Client: A helical tyrosine stands out in this site on an HTH marR-type domain-containing protein from Actinomycetota. My binder is an antibody Fv.

The target sequence is: MPVPTTAAEVDETTRLYLAVGRLSRILRRSGSPGLGQGSISALATLVYNGPMRLGDLANREGVAPPTLSRIVAALVESGYVLREADPQDGRASLVKATPEGERVISGVRSTRMHELQNRLARLTEEQRAALAAAVPALEELVAEDI

The starting design is: VH: QVQLQESGPGLVKPSETLSLTCTVSGFSVKDWHLHWVRQAPGKGLEWLGVITSSGSTNYNTPFTSRLTISVDTSKNQFSLKLSSVTAADTAVYYCARQEYQGFAHWGQGTLVTVSS VL: EIVLTQSPDFQSVTPKEKVTITCRASQSVLDDLHWYQQKPDQSPKLLIKHATTLQSGIPSRFSGSGSGTDFTLTINSLEAEDAATYYCQQGFKLIFTFGQGTKLEIK

Modelled complex:
């Protein structure tokens, strides 16, 4: 029985897995100025959907109310979110993004794109062309069935 | 009850500035994302832009150089200015309030004709 | 920009029949797709929000289905008052687009 060429056959899939994961982590870290992903997600939801009650935000984010309260408190401390008493129900809180919070969400995207562009500029023209040709396949890999 | 009502001149000369106001009731303009949408005669709906609850704006790309959306919280109104108009800007203009990523509340619309 | 393509552009239909209108997004919008009815000289009226949720006050003969990129508006047992133009809409990252519209007429 011949010895399988295990390193060459596994290596390509393993290298792709590691490269994609490492690139994603690098991009996430370059555009995350002291905010965890839960905080970025909640802030983005407020920026894109507008002000909402704290309970509605927790439901939208899929997290328990105590977890969301901690996230919102951190965002308020950072100056990215405001809490106001709901004028129609003084026991409820209305949460909304500040202009600085909106700039952070816009800046997170811009910073991550700039970092990716800088890293692409390190490549040879041949390498950039190969990567560009692979983009449709990558999009197919992440497409939702149904 | 949530209501929005557009107002402004129905006739604007070419090269001038189209200016519209949306007066709202039943909510405060400071608490919502507010939009302008237009529809040329016989054509589909075209999104123009949004002013966010924090006062930031985002405009549809063809209009970025000509469009200004602003808010007046003291009057509970928000406004549209579209500069350098041509006949292609003839349309019914709607204001709308965003709920999540959709529009449950619209004004009645106002026709603006650009003609010499 | 996310392009929404509706089908058909125009349909002539008989009362009491079932009508389907499709909307395809150029990339996934998850379930954040909304349907509107517009009658001549009226503002658009929200029918379906979040792909499947019927807006308050809309008759139950209207329904929506789909997620991701492919969406359908269904009118069960068409009524004469349903003659109108129908639009789909999305708003990903505060950039909003409408489908080109589908005009329904009564035979």
């Amino acid at each position: 029985m011949p010895v399988p060429t295990t390193a060459a056959e596994v290596d390509e899939t393993t290298r792709l897995y590691l490269a994609v994961g490492r690139l994603s982590r690098i991009l996430r870290r370059s555009g995350s100025p002291g905010l965890g992903q839960g905080s970025i997600s909640a802030l983005a939801t407020l920026v894109y959907n507008g002000p909402m009650r704290l309970g509605d935000l927790a439901n939208r984010e899929g997290v328990a109310p105590p977890t969301l309260s901690r996230i919102v408190a951190a965002l308020v401390e950072s100056g990215y979110v405001l809490r106001e008493a709901d004028p129609q129900d003084g026991r409820a809180s209305l949460v909304k993004a500040t202009p600085e919070g909106e700039r952070v969400i816009s800046g997170v995207r811009s910073t991550r794109m700039h970092e990716l562009q800088n890293r692409l500029a390190r490549l040879t023209e041949e390498q950039r062309a190969a990567l560009a040709a692979a983009v449709p396949a990558l999009e197919e890999l992440v497409a939702e069935d149904i | 009850q949530v209501q929005l009502q557009e107002s402004g001149p129905g006739l604007v000369k070419p090269s001038e500035t189209l200016s519209l106001t949306c007066t709202v009731s039943g909510f405060s303009v400071k608490d919502w994302h507010l939009h302008w949408v237009r529809q040329a005669p016989g054509k589909g709906l075209e999104w123009l832009g949004v002013i966010t609850s924090s006062g930031s704006t985002n405009y549809n790309t063809p209009f970025t150089s000509r469009l200004t959306i602003s808010v007046d919280t003291s009057k509970n109104q928000f406004s549209l200015k579209l500069s350098s108009v041509t006949a292609a800007d003839t349309a019914v203009y709607y204001c709308a309030r965003q709920e999540y990523q959709g529009f449950a509340h619209w004004g009645q619309g106002t026709l603006v004709t650009v003609s010499s | 920009e996310i392009v929404l393509t509706q089908s058909p552009d125009f349909q002539s239909v008989t009362p009491k029949e079932k009508v389907t209108i499709t909307c395809r997004a150029s990339q996934s919008v998850l379930d954040d797709l909304h349907w509107y009815q517009q009658k001549p000289d009226q503002s658009p009226k929200l029918l379906i929000k979040h792909a499947t949720t019927l807006q308050s006050g809309i008759p139950s003969r209207f329904s929506g289905s789909g997620s991701g990129t492919d969406f359908t508006l269904t009118i069960n047992s068409l009524e004469a008052e349903d003659a109108a133009t129908y639009y789909c809409q999305q708003g990903f990252k505060l950039i909003f687009t409408f489908g080109q519209g589908t005009k329904l007429e009564i035979k």

Consultant: That is Tyr48, and VL Lys93 and VL Leu94 rest against it. Nearby, CDR-H1 faces the target's Glu84 and Lys96, while CDR-H2 meets Pro99 and Glu102. Binder residues carry VH or VL here, and the others are the target's. Numbering is sequential along each chain, with no antibody scheme. However plausible, the structures and binding effects are all computed, not measured.

Client: How does VL Asp32 to Asn rate: better, worse or equivalent?

Consultant: Better, by prediction, so it becomes the reference, the design that later substitutions build on. This CDR-L1 aspartate has no lasting contact, whereas asparagine hydrogen-bonds to Arg60. A well-placed neutral amide may be worth more than a charge that never engages.

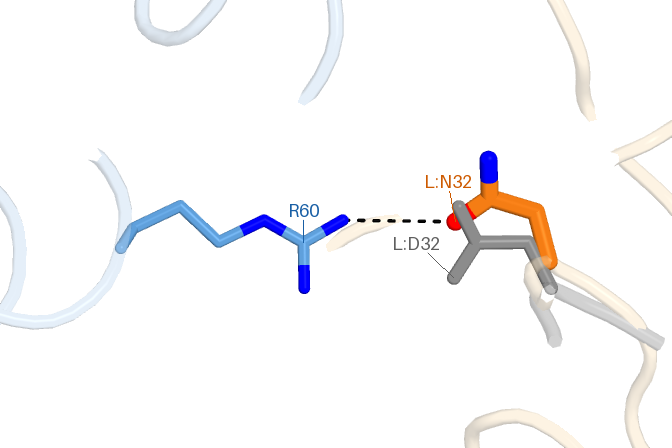
VL Asp32 to Asn beside Arg60, with the old side chain gray, the new one orange and target residues blue. In every panel, a dashed line is a polar contact in that particular model; the discussion ignores those that don't recur across predictions.

Client: Is VH Ser54 to Ala predicted to strengthen or weaken binding?

Consultant: Predicted to strengthen it, and the substitution is kept. In CDR-H2, serine touches Pro99 and hydrogen-bonds to Glu102, while alanine nestles against both. The hydroxyl is probably dispensable because VH Thr52 and VH Ser56 also bond to Glu102.

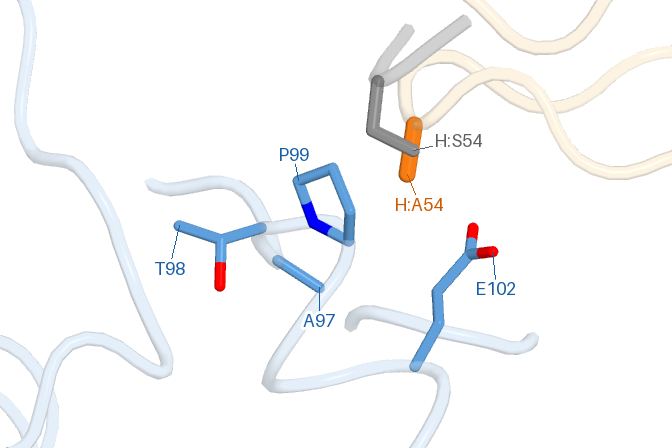
VH Ser54 to Ala, with Pro99 and Glu102.

Client: Relative to the reference, would VL Lys93 to Tyr raise or lower binding?

Consultant: Neither is expected, so lysine stays. Both side chains lie against Tyr48 from CDR-L3. Tyrosine also reaches Arg109, with no evident benefit.

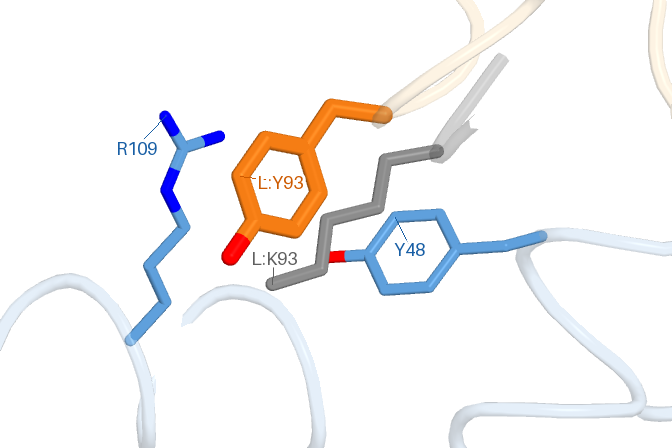
VL Lys93 to Tyr, with Tyr48 and Arg109.

Client: Does VL Leu94 to Asp make it bind better?

Consultant: No, predicted binding is far worse. This CDR-L3 leucine sits against Tyr48, and with aspartate the binder cannot be placed reliably. A short, charged group is probably a poor partner for the aromatic ring.

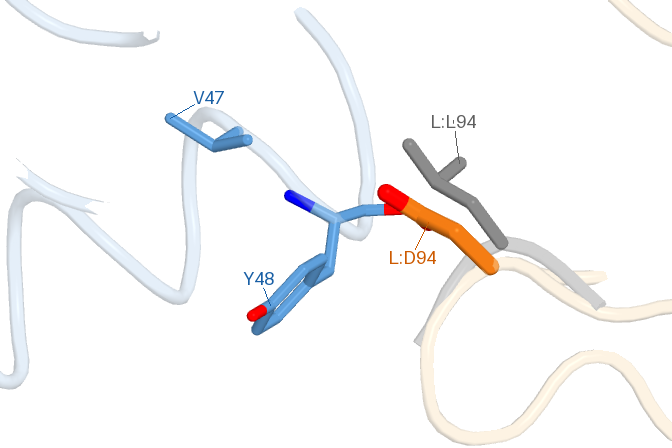
VL Leu94 to Asp, laid onto the earlier design's pose beside Val47 and Tyr48.

Client: Were the binder to carry VH Tyr100 to Ile, how would it fare?

Consultant: Likely on par with the reference, which stands. The CDR-H3 tyrosine leans on Met52 and, in this reference, hydrogen-bonds to Asp56. Isoleucine touches Asn49 instead. Elsewhere, VH Lys30 gains a backbone hydrogen bond with Lys96, and VL Lys93 comes near the similarly charged Arg109.

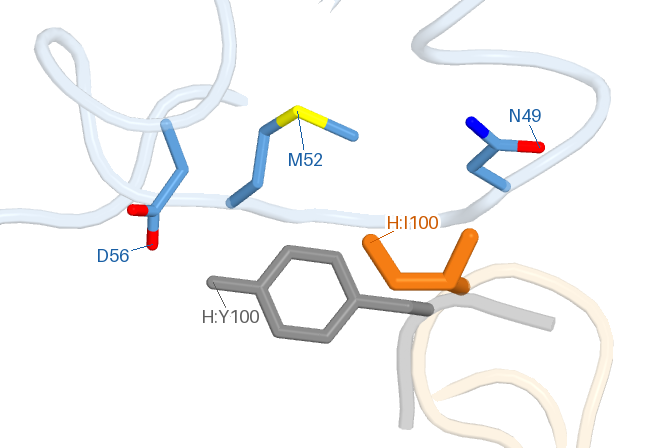
VH Tyr100 to Ile, with Asn49, Met52 and Asp56.

Client: Which word fits binding with VL Leu94 to Val: stronger or weaker?

Consultant: Weaker, by a wide predicted margin. Valine is still hydrophobic, yet no dependable binding arrangement emerges. That suggests the contact with Tyr48 needs leucine's reach or shape as well as its nonpolar character.

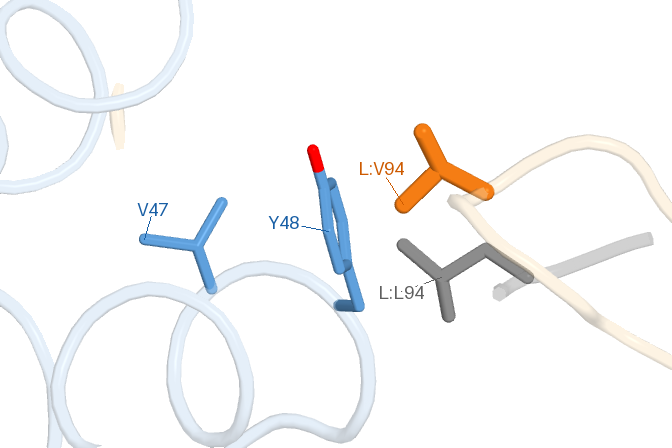
VL Leu94 to Val, with Val47 and Tyr48.

Client: Evaluate VH Tyr100 to Ser: better, worse or equivalent?

Consultant: Equivalent, as modelled, and tyrosine remains. Serine gives up Met52 and Asp56 and only grazes Tyr48 and Asn49. VH Lys30 and VL Lys93 shift their contacts as they do with isoleucine. Since such a small residue suffices, the ring apparently adds little overall.

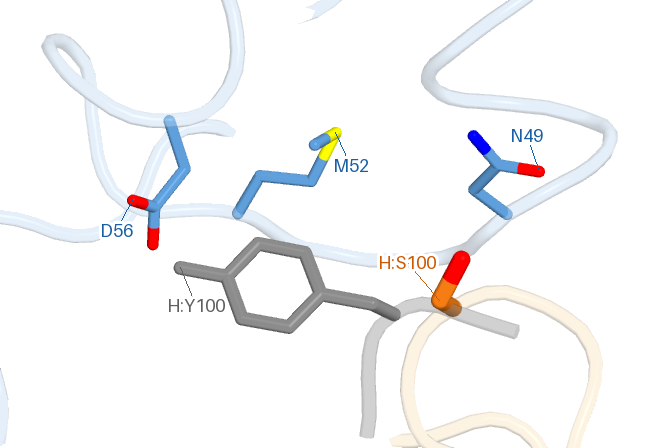
VH Tyr100 to Ser, with Asn49, Met52 and Asp56.

Client: Should VL Asp31 to Gly strengthen or weaken binding?

Consultant: It is predicted to weaken it greatly. This CDR-L1 aspartate forms a salt bridge with Arg60, and the glycine design has no trustworthy placement on the target. Losing the charge pair is a likely cause, though glycine may also loosen the loop.

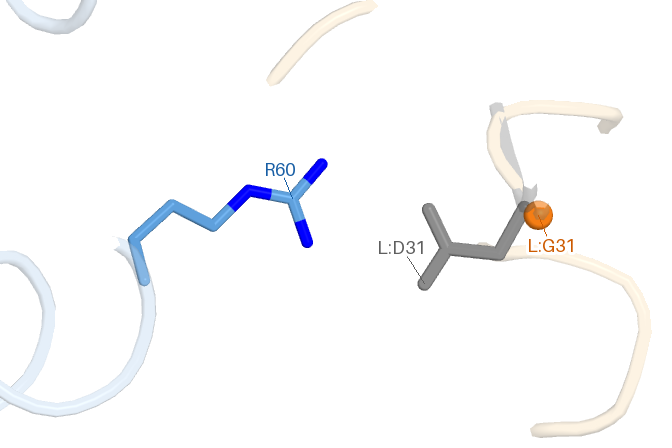
VL Asp31 to Gly, laid onto the earlier design's pose beside Arg60.

Client: Would VH Ala54 to Val be expected to raise or lower binding?

Consultant: Lower it, according to the prediction. Valine keeps alanine's contacts with Pro99 and Glu102 and adds Thr98. VH Lys30 again bonds to Lys96, and VL Lys93 nears Arg109. More contact need not mean a better fit, and the branched side chain may crowd this spot.

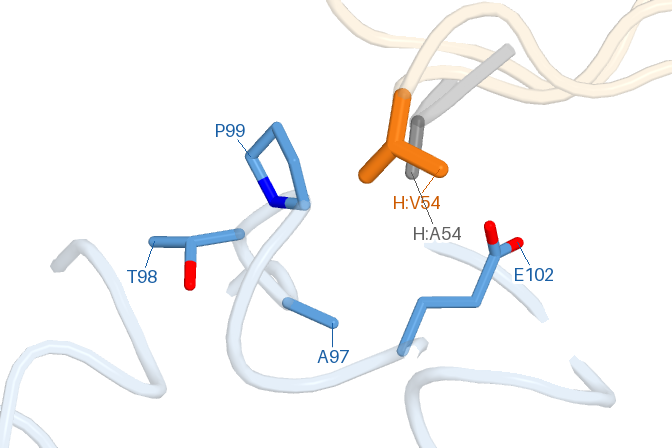
VH Ala54 to Val, with Thr98, Pro99 and Glu102.

Client: Does VH Gln98 to Gly improve binding?

Consultant: No, it is computed to bind worse. The CDR-H3 glutamine hydrogen-bonds to the backbone of Tyr48, while glycine holds nothing consistently. VH His33 gains a bond to the Gly50 backbone and VH Gln101 meets Asn49, but these apparently fail to compensate.

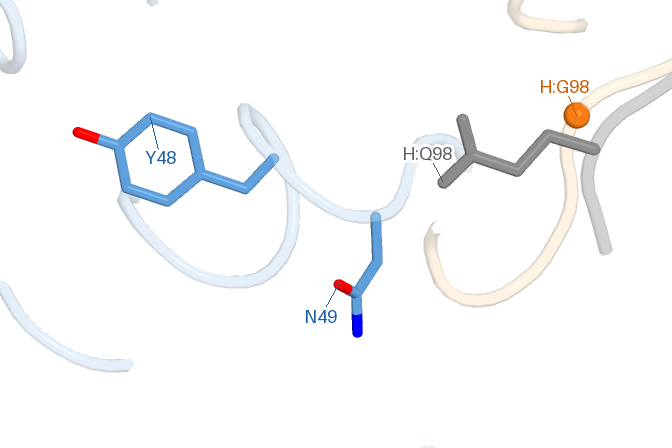
VH Gln98 to Gly, with Tyr48 and Asn49.

Client: How would a design carrying VH Asp31 to Trp fare?

Consultant: Far better, the prediction says, and it becomes the reference. The CDR-H1 aspartate makes a salt bridge with Lys96 but sits close to the negative Glu84. Tryptophan spreads across the target's strand residues Arg83, Glu84, Leu94, Val95 and Lys96, and hydrogen-bonds to Glu84. VH Lys30 and VH Ser53 gain backbone hydrogen bonds with Lys96, and VH Trp32 settles against Pro51.

Long charged side chains have hydrocarbon stems that a broad ring can cover. That coverage, plus relief from repulsion, plausibly outweighs the lost salt bridge.

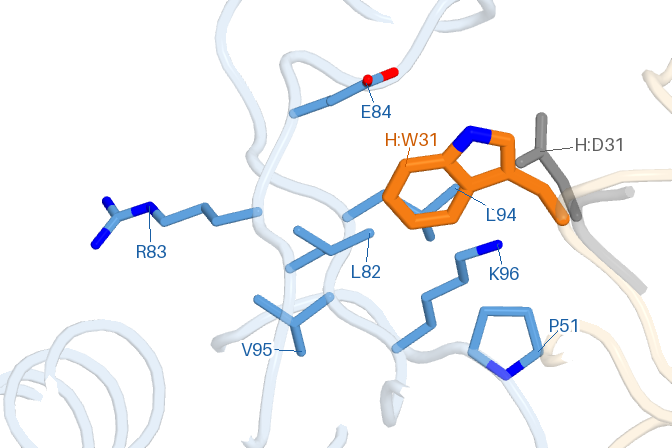
VH Asp31 to Trp, with the target's Pro51, Arg83, Glu84, Leu94, Val95 and Lys96.

Client: Pick the word for VH Trp31 to His: stronger or weaker?

Consultant: Much weaker, as predicted. In place of tryptophan's broad coverage, histidine merely brushes Pro51, Glu84, Ala85, Pro87 and Lys96, and VH Ser53 loses its bond with Lys96. The smaller, more polar ring seems unable to span this surface.

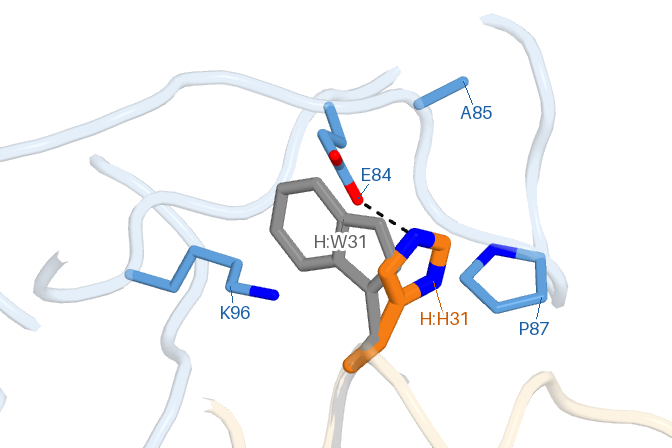
VH Trp31 to His near Glu84, Ala85, Pro87 and Lys96, with the old binder laid onto the new pose.

Client: Is VH Tyr100 to Phe a better, worse or equivalent binder?

Consultant: Equivalent in the prediction, so the reference holds. Tyrosine now lies against Asn49 and Met52. Phenylalanine touches Met52 and Asp56, and its backbone hydrogen-bonds to that of Asn49. The hydroxyl looks unnecessary, in keeping with the tolerance for isoleucine and serine.

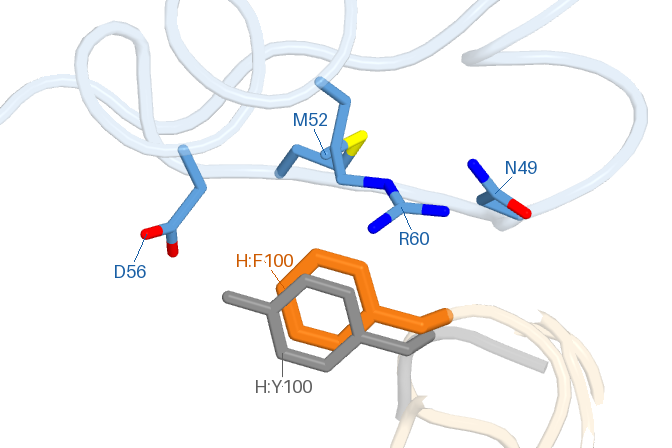
VH Tyr100 to Phe near Asn49, Met52 and Asp56, with the old binder laid onto the new pose.

Client: Is the VH Ala54 to Lys design predicted to bind more strongly or more weakly?

Consultant: Far more weakly, as modelled. Alanine fits against Pro99 and Glu102, but lysine yields no convincing complex, so there are no new contacts to interpret. Taken with valine, the result suggests that bulk is the problem, whatever attraction Glu102 might offer.

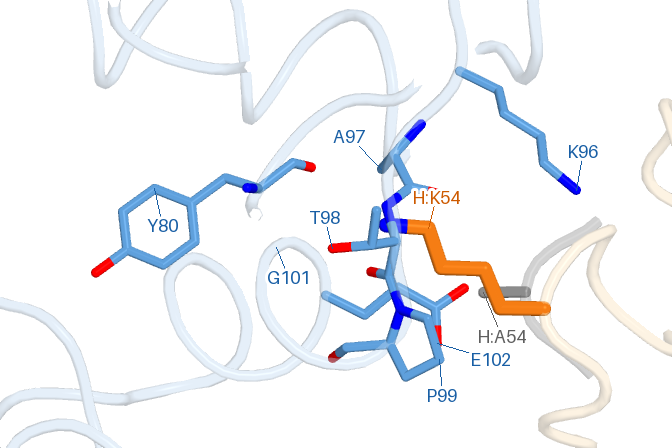
VH Ala54 to Lys, laid onto the earlier design's pose near Tyr80, Lys96, Pro99 and Glu102.

Client: Against the reference, would VL Lys93 to Met raise or lower binding?

Consultant: Neither; expected binding is about the same, and lysine is retained. Methionine keeps the Tyr48 contact and adds Arg109, as tyrosine does. The positive charge seems to matter little here.

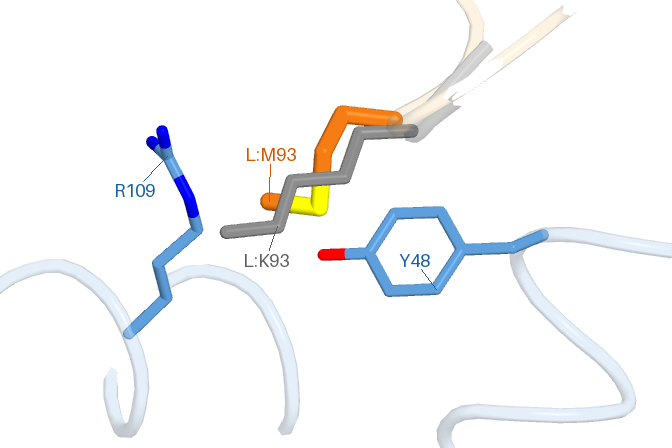
VL Lys93 to Met near Tyr48 and Arg109, with the old binder laid onto the new pose.

Client: Which design ranks highest overall?

Consultant: The one combining VL Asp32 to Asn, VH Ser54 to Ala and VH Asp31 to Trp. It is predicted to bind far better than the start, with moderate confidence in its modelled interface. The bond from VL Asn32 to Arg60 does not appear in this complex, so that explanation remains tentative.

Its sequence is: VH: QVQLQESGPGLVKPSETLSLTCTVSGFSVKWWHLHWVRQAPGKGLEWLGVITSAGSTNYNTPFTSRLTISVDTSKNQFSLKLSSVTAADTAVYYCARQEYQGFAHWGQGTLVTVSS VL: EIVLTQSPDFQSVTPKEKVTITCRASQSVLDNLHWYQQKPDQSPKLLIKHATTLQSGIPSRFSGSGSGTDFTLTINSLEAEDAATYYCQQGFKLIFTFGQGTKLEIK

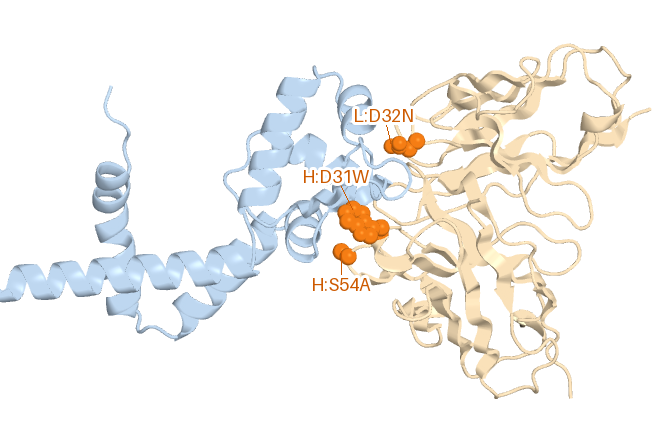
The whole final complex, with the target pale blue, the binder pale orange and side chains that differ from the start as orange spheres.

Client: What does this target want from a binder?

Consultant: The predictions favor a large aromatic at VH 31, with tryptophan covering the strands around Glu84 and Lys96. At Tyr48, they favor leucine at VL 94 for packing and glutamine at VH 98 for a hydrogen bond to the target's backbone. Near Arg60, they favor aspartate at VL 31 for the salt bridge, with neutral asparagine at VL 32. VH 54 does best small and nonpolar, flanked by hydroxyls that bond to Glu102. VH 100 and VL 93 accept every replacement tried, without gain.

The same predictions argue against valine or lysine at VH 54, histidine or aspartate at VH 31, a shorter or acidic side chain at VL 94, and glycine in place of the polar contacts at VL 31 and VH 98.